# Fitting an antibody to a grass RNase H domain

The target, an RNase H type-1 domain-containing protein from Paniceae, offers a surface where aromatic and aliphatic side chains lie among amides and charges. A binder must cover the greasy parts without leaving polar groups buried and unpaired. Every structure and outcome here is a computed prediction, and none is measured.

Target sequence: MELRGVRQQHNGFDAKGKNPACDSLVTGKHKAKEQEHSRWEPPKEGCMKINVDGAFDISSGEGGIGVTVRDATGTVQLTAWRYVRSGRDAEEVEAMACKEGLLLTAQWCQQNAILETDCSSMVCMLAKREDLRSHLKFIIDACQEAGDRLQEWKVVHTRRESNGVAHELAQLAKRTKHSAVWFFAAQMCVEQLIARECTLISD

Starting antibody Fv: VH: QVQLQHSGGGLEQPGGSLRISCAASGFTGGVALNSWVRQAPGKGLQWVSTIFEWPDLTHYADSVRGRFTVSRDTSKNMVYLQMNSLRVEDTALYYCVKMGPRTHFWGQGTLVTVSS VL: DIQMTQSPATLSVSPGETVTLSCRASQSVGRAVAWYRHKAGQAPMILVSGASNRASGAPARFSGSGYGTEFTLTITSLQSEDFAVYYCLQLASYPYTFGQGTKVEVK

Here is the predicted structure of the unmutated complex.
Amino acid sequence: MELRGVRQQHNGFDAKGKNPACDSLVTGKHKAKEQEHSRWEPPKEGCMKINVDGAFDISSGEGGIGVTVRDATGTVQLTAWRYVRSGRDAEEVEAMACKEGLLLTAQWCQQNAILETDCSSMVCMLAKREDLRSHLKFIIDACQEAGDRLQEWKVVHTRRESNGVAHELAQLAKRTKHSAVWFFAAQMCVEQLIARECTLISD
Amino acid sequence: QVQLQHSGGGLEQPGGSLRISCAASGFTGGVALNSWVRQAPGKGLQWVSTIFEWPDLTHYADSVRGRFTVSRDTSKNMVYLQMNSLRVEDTALYYCVKMGPRTHFWGQGTLVTVSS
Amino acid sequence: DIQMTQSPATLSVSPGETVTLSCRASQSVGRAVAWYRHKAGQAPMILVSGASNRASGAPARFSGSGYGTEFTLTITSLQSEDFAVYYCLQLASYPYTFGQGTKVEVK
Repeated sequence: MELRGVRQQHNGFDAKGKNPACDSLVTGKHKAKEQEHSRWEPPKEGCMKINVDGAFDISSGEGGIGVTVRDATGTVQLTAWRYVRSGRDAEEVEAMACKEGLLLTAQWCQQNAILETDCSSMVCMLAKREDLRSHLKFIIDACQEAGDRLQEWKVVHTRRESNGVAHELAQLAKRTKHSAVWFFAAQMCVEQLIARECTLISD
Repeated sequence: QVQLQHSGGGLEQPGGSLRISCAASGFTGGVALNSWVRQAPGKGLQWVSTIFEWPDLTHYADSVRGRFTVSRDTSKNMVYLQMNSLRVEDTALYYCVKMGPRTHFWGQGTLVTVSS
Repeated sequence: DIQMTQSPATLSVSPGETVTLSCRASQSVGRAVAWYRHKAGQAPMILVSGASNRASGAPARFSGSGYGTEFTLTITSLQSEDFAVYYCLQLASYPYTFGQGTKVEVK
């Protein structure tokens, strides 16, 4: 089951160039930036990269959350997937994925982090410190609280093609109705993709 | 300095109950797992249980599931192991372990002896 | 359950030697392996996490490697404190399981 159409609506937000509301917003802890590459890139030394994705089935209200955290060498620190029994909409599941990634990373390590999502509206909401009038306010506030436990963090938009590991984990969670957190390991369904992203980066 | 302080060990009869605990201090973060590991006399190390800081997940070895309960008090930096329906084979030195990406911290252990 | 099998069971060596200890998993555990040194009367000390990451405070003579099902711990130039029991632990899947230990003793 595919929810890419819903994420495409959310990702229809032009976070790059001609959307000054998102591009001009700078908080004390993060700044939105669109990623230009078609391939996942590791973070700088001393930083963790958190890739998150939410999957949502409109007809059932079910969803899945996928998270992977990798260090500057591309080595997996953790992977996680969580079944969402009842979500309100795709954007809520994307926000839940961001919360999951930030909380897992903060408790695992207190370093600098880059949160990557393919949901442009999520980048906008997380970059702003203004009162939100959306149904997502509690989840966004929880993301900010989790991020405050990190040394520093920022949120960055990434293209869906560069977020494949998190996407596959979200689909796994929704498909299997299973949740887990693995440290230094990844589910079979994403091992080859992780290996390709790690070994081919220098190319 | 990172420290893990044990308390609550001792002697108990089979069928009895005992609660052991572990107090943490000096941590600056980077610890996601709180585990109990035990070593029976003359034996190797055996994992007993794990509790996450988040999400709310607990896990147990088959030999203790249904009898032991792991819990934590985040405000006091405490981890507990409630041991019910104790058996002689639960006799061991029980270690509190906090596990993170770069290091794992072990307490000095507390002895639990179950005998009639 | 994932069984962790260590070999050899006992290793008799002299100080200054380089040794390699092995740990095999019954199914893939990725890189989710930790190695510990356990000296009698002390708490275990972590040496390696994530298969190959030397732990903070672990001496530089310790190095780990492996992925999937085969893992090794290498100790170069053994010191007197290295005569101890060594355990591997998999952290990929519940229940977490230790190997049975390798005792490293003076020849």

Numbering runs sequentially along each chain. Antibody residues are marked heavy or light, and unmarked residues are the target's.

## 1. Heavy p.Val31Tyr/p.Pro101Met and light p.Tyr96Trp

Initially, heavy Val31 in CDR-H1 shares a backbone hydrogen bond with Gln107, heavy Pro101 in CDR-H3 rests on Trp108, and light Tyr96 in CDR-L3 grazes Phe183. The mutant is predicted to bind better and becomes the best design so far.

Heavy Tyr31 covers Leu103, Ala106 and Gln107 and hydrogen-bonds to Arg149 and Gln110. Heavy Met101 reaches Met48, Gln77, Trp108, Cys109 and Phe184, and forms a backbone hydrogen bond with Trp108. Light Trp96 packs against Phe183. Greater burial probably helps, though the three mutations share the credit.

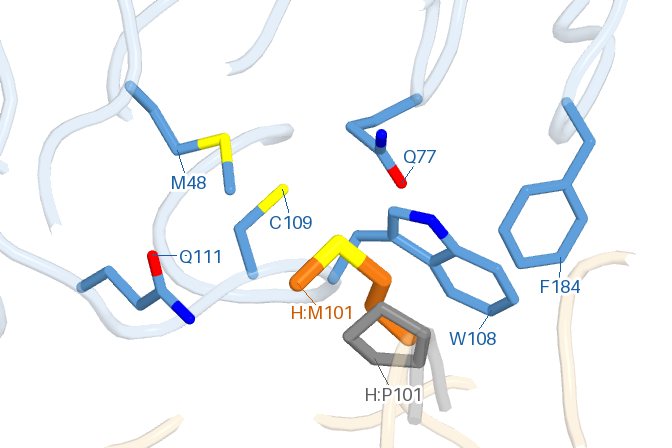
Heavy p.Pro101Met near Met48, Trp108 and Phe184, with the old side chain gray, the new orange and target residues blue. Each close-up shows one of several predicted models, with close polar atoms joined by dashes; the text goes by what most predictions agree on, which may be fewer bonds.

## 2. Light p.Ser49Gly/p.Gly50Asp

Framework light Ser49 and CDR-L2 light Gly50 both brush Phe184. This pair is predicted to destabilize the complex greatly and is dropped. Light Gly49 makes no lasting contact, while light Asp50 meets Phe184 but lies near Asp71, suggesting repulsion between carboxylates.

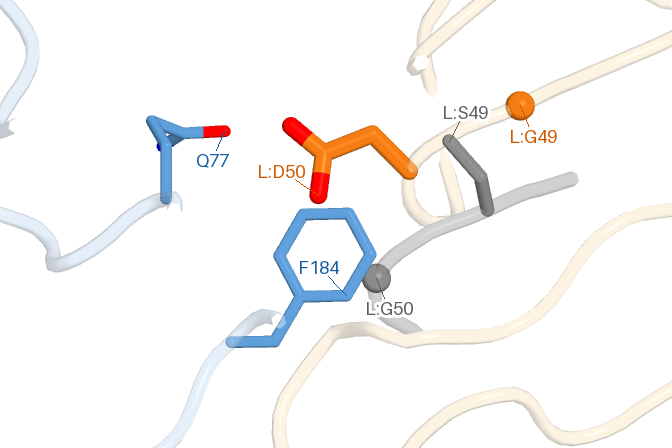
Light p.Ser49Gly/p.Gly50Asp near Gln77 and Phe184.

## 3. Heavy p.Gly29Pro/p.Tyr31Val/p.Pro101 restored by p.Met101Pro

Heavy Gly29 skims Arg149, while heavy Tyr31 and heavy Met101 hold the broad contacts just described. By the score, the mutant is far inferior. Heavy Pro29 only brushes Gln110, heavy Val31 only brushes Gln107, and heavy Pro101 keeps just Trp108. Lost packing and hydrogen bonds are the likely cost, although the proline at heavy 29 may contribute.

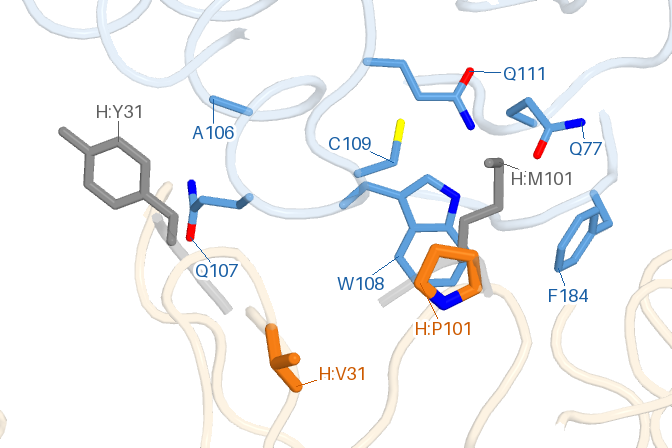
Heavy p.Tyr31Val/p.Met101Pro near Gln107, Trp108 and Phe184.

## 4. Heavy p.Gly100Gln and light p.Gly30Ser

Heavy Gly100 scarcely reaches Trp108, and light Gly30 in CDR-L1 has no persistent partner. The predicted effect is positive, and both mutations are kept. Heavy Gln100 lies against Gln110 and light Ser30 against Ala185. Replacing glycines may steady the loops as well as add contact.

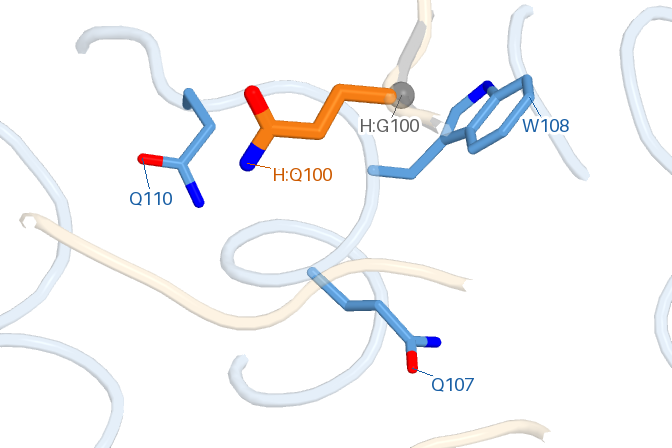
Heavy p.Gly100Gln beside Trp108 and Gln110.

## 5. Heavy p.Leu33Phe/p.Met99Tyr and light p.Ala92Tyr

Heavy Leu33 sits against Trp108 and Phe183, heavy Met99 grazes Gln107 and Trp108, and light Ala92 grazes Trp182. The model finds this mutant much less likely to bind.

Light Tyr92 gains Trp182, Ala185 and a hydrogen bond to Glu191. However, heavy Phe33 loses Trp108, heavy Tyr99 has no stable contact, and heavy Met101 leaves Met48, Gln77 and Trp108. The heavy-chain rings may be displacing CDR-H3.

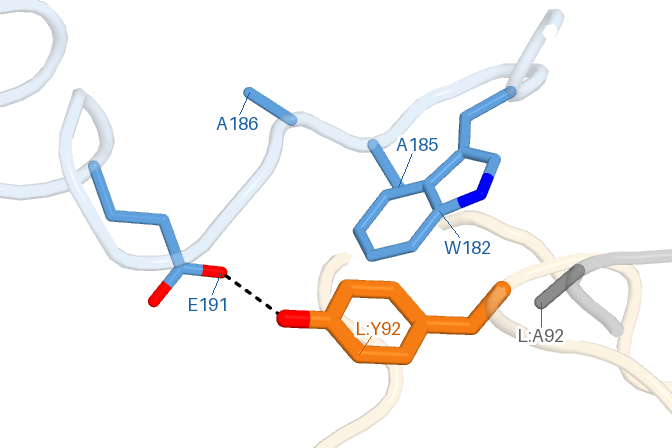
Light p.Ala92Tyr near Trp182, Ala185 and Glu191.

## 6. Heavy p.Leu33Phe/p.Met99Tyr

The same leucine and methionine beside Trp108 are replaced, now with the light chain untouched. Predicted binding is again far worse. Heavy Phe33 retains only Phe183, and heavy Met101 loses the same partners. The pair therefore suffices for the drop, perhaps through crowding, though neither mutation is isolated.

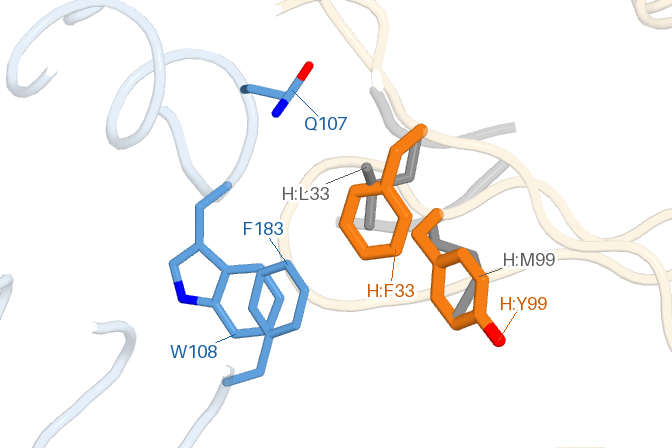
Heavy p.Leu33Phe/p.Met99Tyr near Gln107, Trp108 and Phe183.

## 7. Heavy p.Gly30Asp/p.Phe52Gly/p.Gln100Gly

Heavy Gly30 skims Gln110 and Arg149, heavy Phe52 in CDR-H2 covers Val181 and Phe183, and heavy Gln100 meets Gln110. The predicted effect is strongly negative. Heavy Asp30 merely grazes Arg149, both new glycines give up their packing, and heavy Pro55 leaves Val181. Uncovering the hydrophobic strand is a plausible cause.

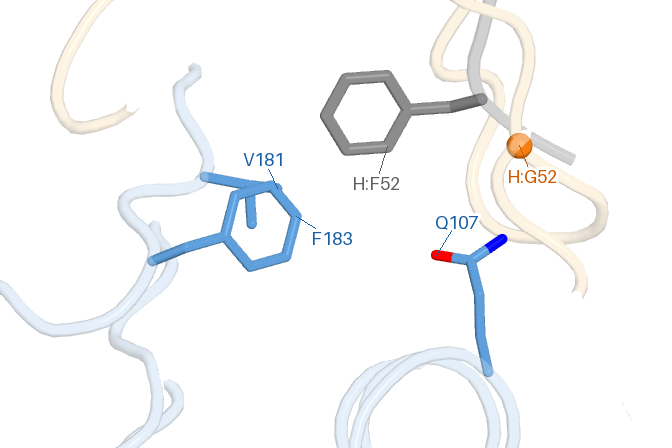
Heavy p.Phe52Gly near Val181 and Phe183.

## 8. Heavy p.Trp54Tyr and light p.Ala32Tyr

Heavy Trp54 lies along the helix at Lys99, Glu100, Leu103 and Leu104, hydrogen-bonding to Glu100 and, through backbone, Gln107. Light Ala32 brushes Phe183 and Phe184. The mutant is far inferior by the score. No reliable pose emerges, so contacts cannot explain the result.

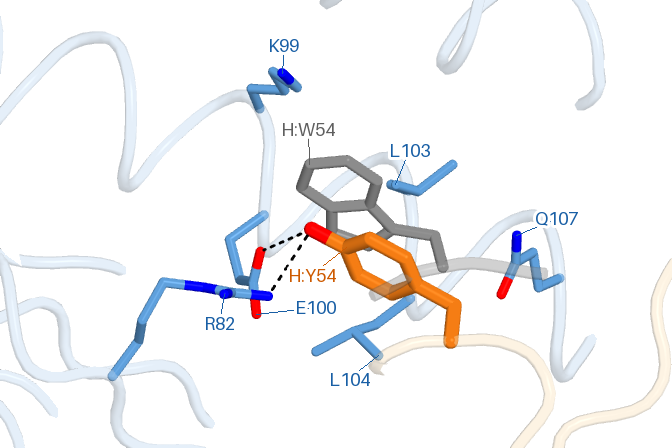
Heavy p.Trp54Tyr near Glu100, Leu103 and Leu104.

## 9. Heavy p.Trp54Lys/p.Gln100His and light p.Ala92Leu

Heavy Trp54 spans that helix, heavy Gln100 touches Gln110, and light Ala92 skims Trp182. Predicted binding is essentially unchanged, and the best design so far stands. Heavy Lys54 keeps only Leu103, but heavy His100 hydrogen-bonds to Gln110 and light Leu92 packs against Trp182. Gains may offset losses.

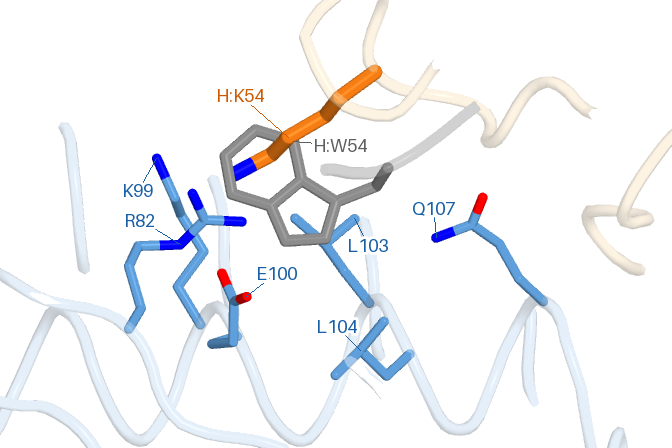
Heavy p.Trp54Lys near Glu100 and Leu103.

## 10. Heavy p.Ala32Gln and light p.Ala92Tyr

These alanines make only glancing contact, heavy with Gln107 and light with Trp182. The mutant is predicted to stabilize the complex and becomes the best design so far.

Light Tyr92 covers Trp182 and Ala185, and heavy Gln100 gains a hydrogen bond to Gln110. Heavy Gln32 still just grazes Gln107, making the tyrosine the likelier contributor. In mutant 5, the heavy-chain pair may have masked its benefit.

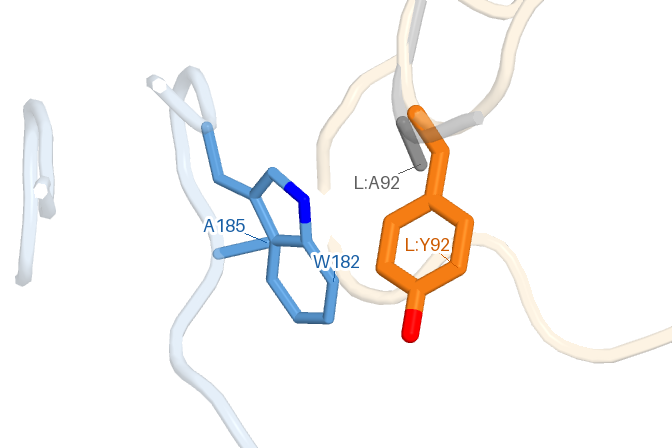
Light p.Ala92Tyr beside Trp182 and Ala185.

## 11. Heavy p.Gln100Phe and light p.Ala32Leu

Heavy Gln100 hydrogen-bonds to Gln110, and light Ala32 sits at the edge of Phe183 and Phe184. By the model, binding becomes much less likely, with no dependable pose. Phenylalanine cannot supply that hydrogen bond and leucine may crowd the rings, but both explanations are conjecture.

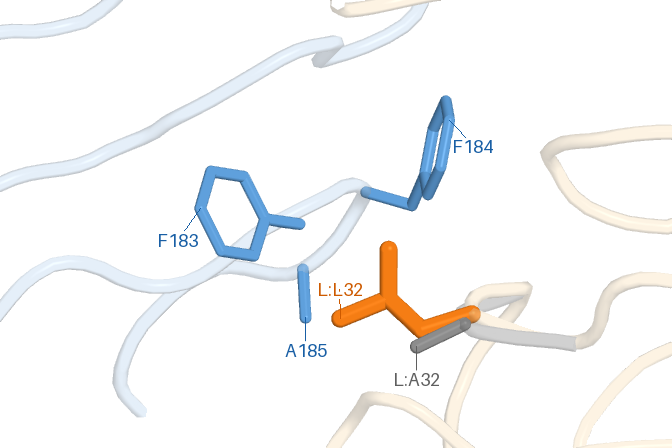
Light p.Ala32Leu, laid onto the earlier pose, near Phe183 and Phe184.

## 12. Light p.Ser30Asp/p.Ala32Gly/p.Tyr92Asp

Light Ser30 hydrogen-bonds to the Phe184 backbone and touches Ala185, light Ala32 skims Phe183 and Phe184, and light Tyr92 covers Trp182 and Ala185. The mutant is predicted to bind far worse, and its placement is uncertain. Two carboxylates might suit this greasy patch near Glu191 poorly.

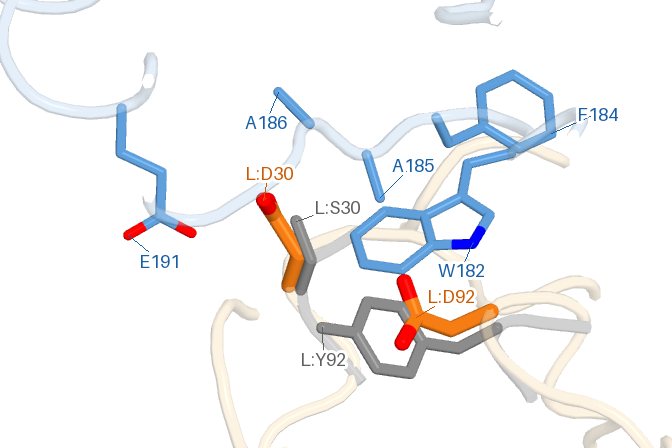
Light p.Ser30Asp/p.Tyr92Asp, laid onto the earlier pose, near Trp182, Ala185 and Glu191.

## 13. Heavy p.Phe52Leu/p.Trp54His and light p.Leu91Tyr

Heavy Phe52 and light Leu91 both contact Phe183, the former also Val181, while heavy Trp54 spans the helix. A large destabilization is predicted.

Heavy His54 hydrogen-bonds to Arg82 and Glu100 but loses Lys99 and Leu104. Light Tyr91 reaches Trp108, Phe183 and Phe184, while heavy Leu52 keeps only Val181. The new contacts apparently fail to repay the lost aromatic packing.

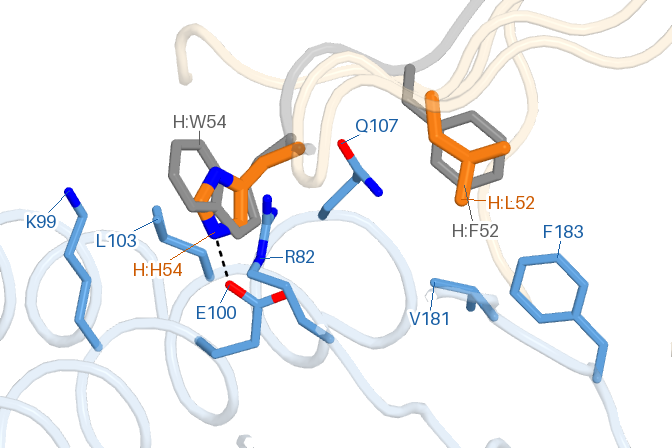
Heavy p.Phe52Leu/p.Trp54His near Arg82, Glu100, Val181 and Phe183.

## 14. Heavy p.Gly30Arg and light p.Ser30His

Heavy Gly30 brushes Ala106, Gln110 and Arg149, and light Ser30 engages Phe184 and Ala185. The predicted effect is neutral, so neither mutation is kept. Heavy Arg30 only skims Arg149. Light His30 retains Ala185 and swaps the Phe184 hydrogen bond for one to Glu191, perhaps an even trade.

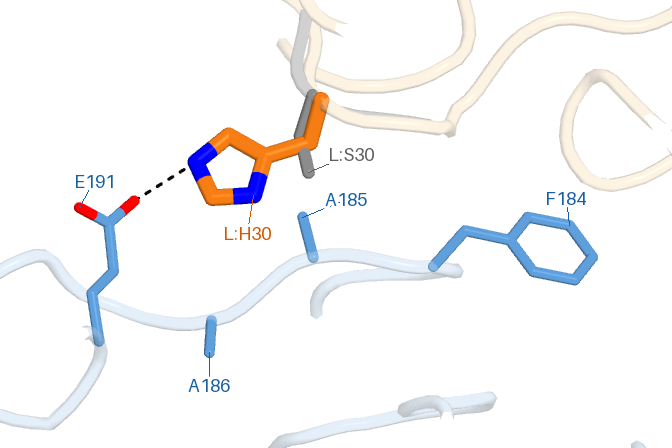
Light p.Ser30His near Phe184, Ala185 and Glu191.

## 15. Heavy p.Phe52Gln and light p.Arg31Lys/p.Ser49Thr

Heavy Phe52 covers Val181 and Phe183, light Arg31 touches Thr75 and hydrogen-bonds to the Val76 backbone, and light Ser49 grazes Phe184. This mutant is far inferior by the score. Light Thr49 packs against Phe184, but heavy Gln52 and light Lys31 make only faint contacts. Losing the ring and the arginine's hydrogen bond probably outweighs that gain.

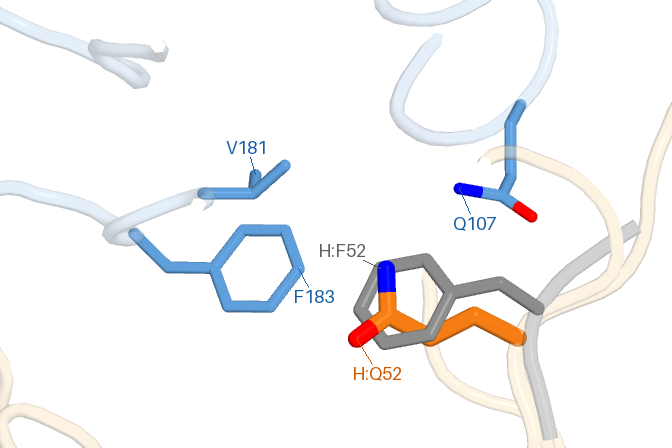
Heavy p.Phe52Gln near Val181 and Phe183.

## What the predictions favor

Mutant 10 is the best overall, with a confidently modelled interface and far better predicted binding than the start. It carries heavy p.Val31Tyr/p.Ala32Gln/p.Gly100Gln/p.Pro101Met and light p.Gly30Ser/p.Ala92Tyr/p.Tyr96Trp.

Final sequence: VH: QVQLQHSGGGLEQPGGSLRISCAASGFTGGYQLNSWVRQAPGKGLQWVSTIFEWPDLTHYADSVRGRFTVSRDTSKNMVYLQMNSLRVEDTALYYCVKMQMRTHFWGQGTLVTVSS VL: DIQMTQSPATLSVSPGETVTLSCRASQSVSRAVAWYRHKAGQAPMILVSGASNRASGAPARFSGSGYGTEFTLTITSLQSEDFAVYYCLQLYSYPWTFGQGTKVEVK

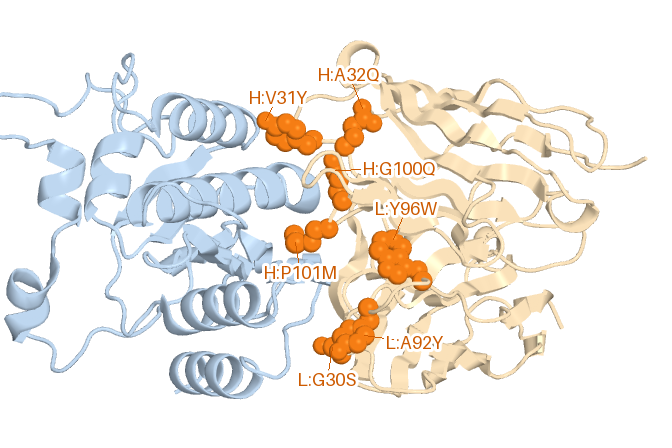
The final complex, target pale blue and binder pale orange, with side chains changed from the start as orange spheres.

The predictions favor hydrophobic cover for Trp108 and the Val181 to Ala185 stretch: flexible methionine at heavy 101, leucine at heavy 33 and light 91, and aromatics at heavy 52, light 92 and light 96. Along the helix, they favor tyrosine at heavy 31 and tryptophan at heavy 54, although lysine there is tolerated in one combination. Hydrogen-bonding side chains suit heavy 100, light 30 and light 31.

Because every mutant combines mutations, the warnings are tentative. The predictions argue against carboxylates near Asp71 or Glu191, paired rings at heavy 33 and 99, and replacing heavy Phe52 or light Ala32.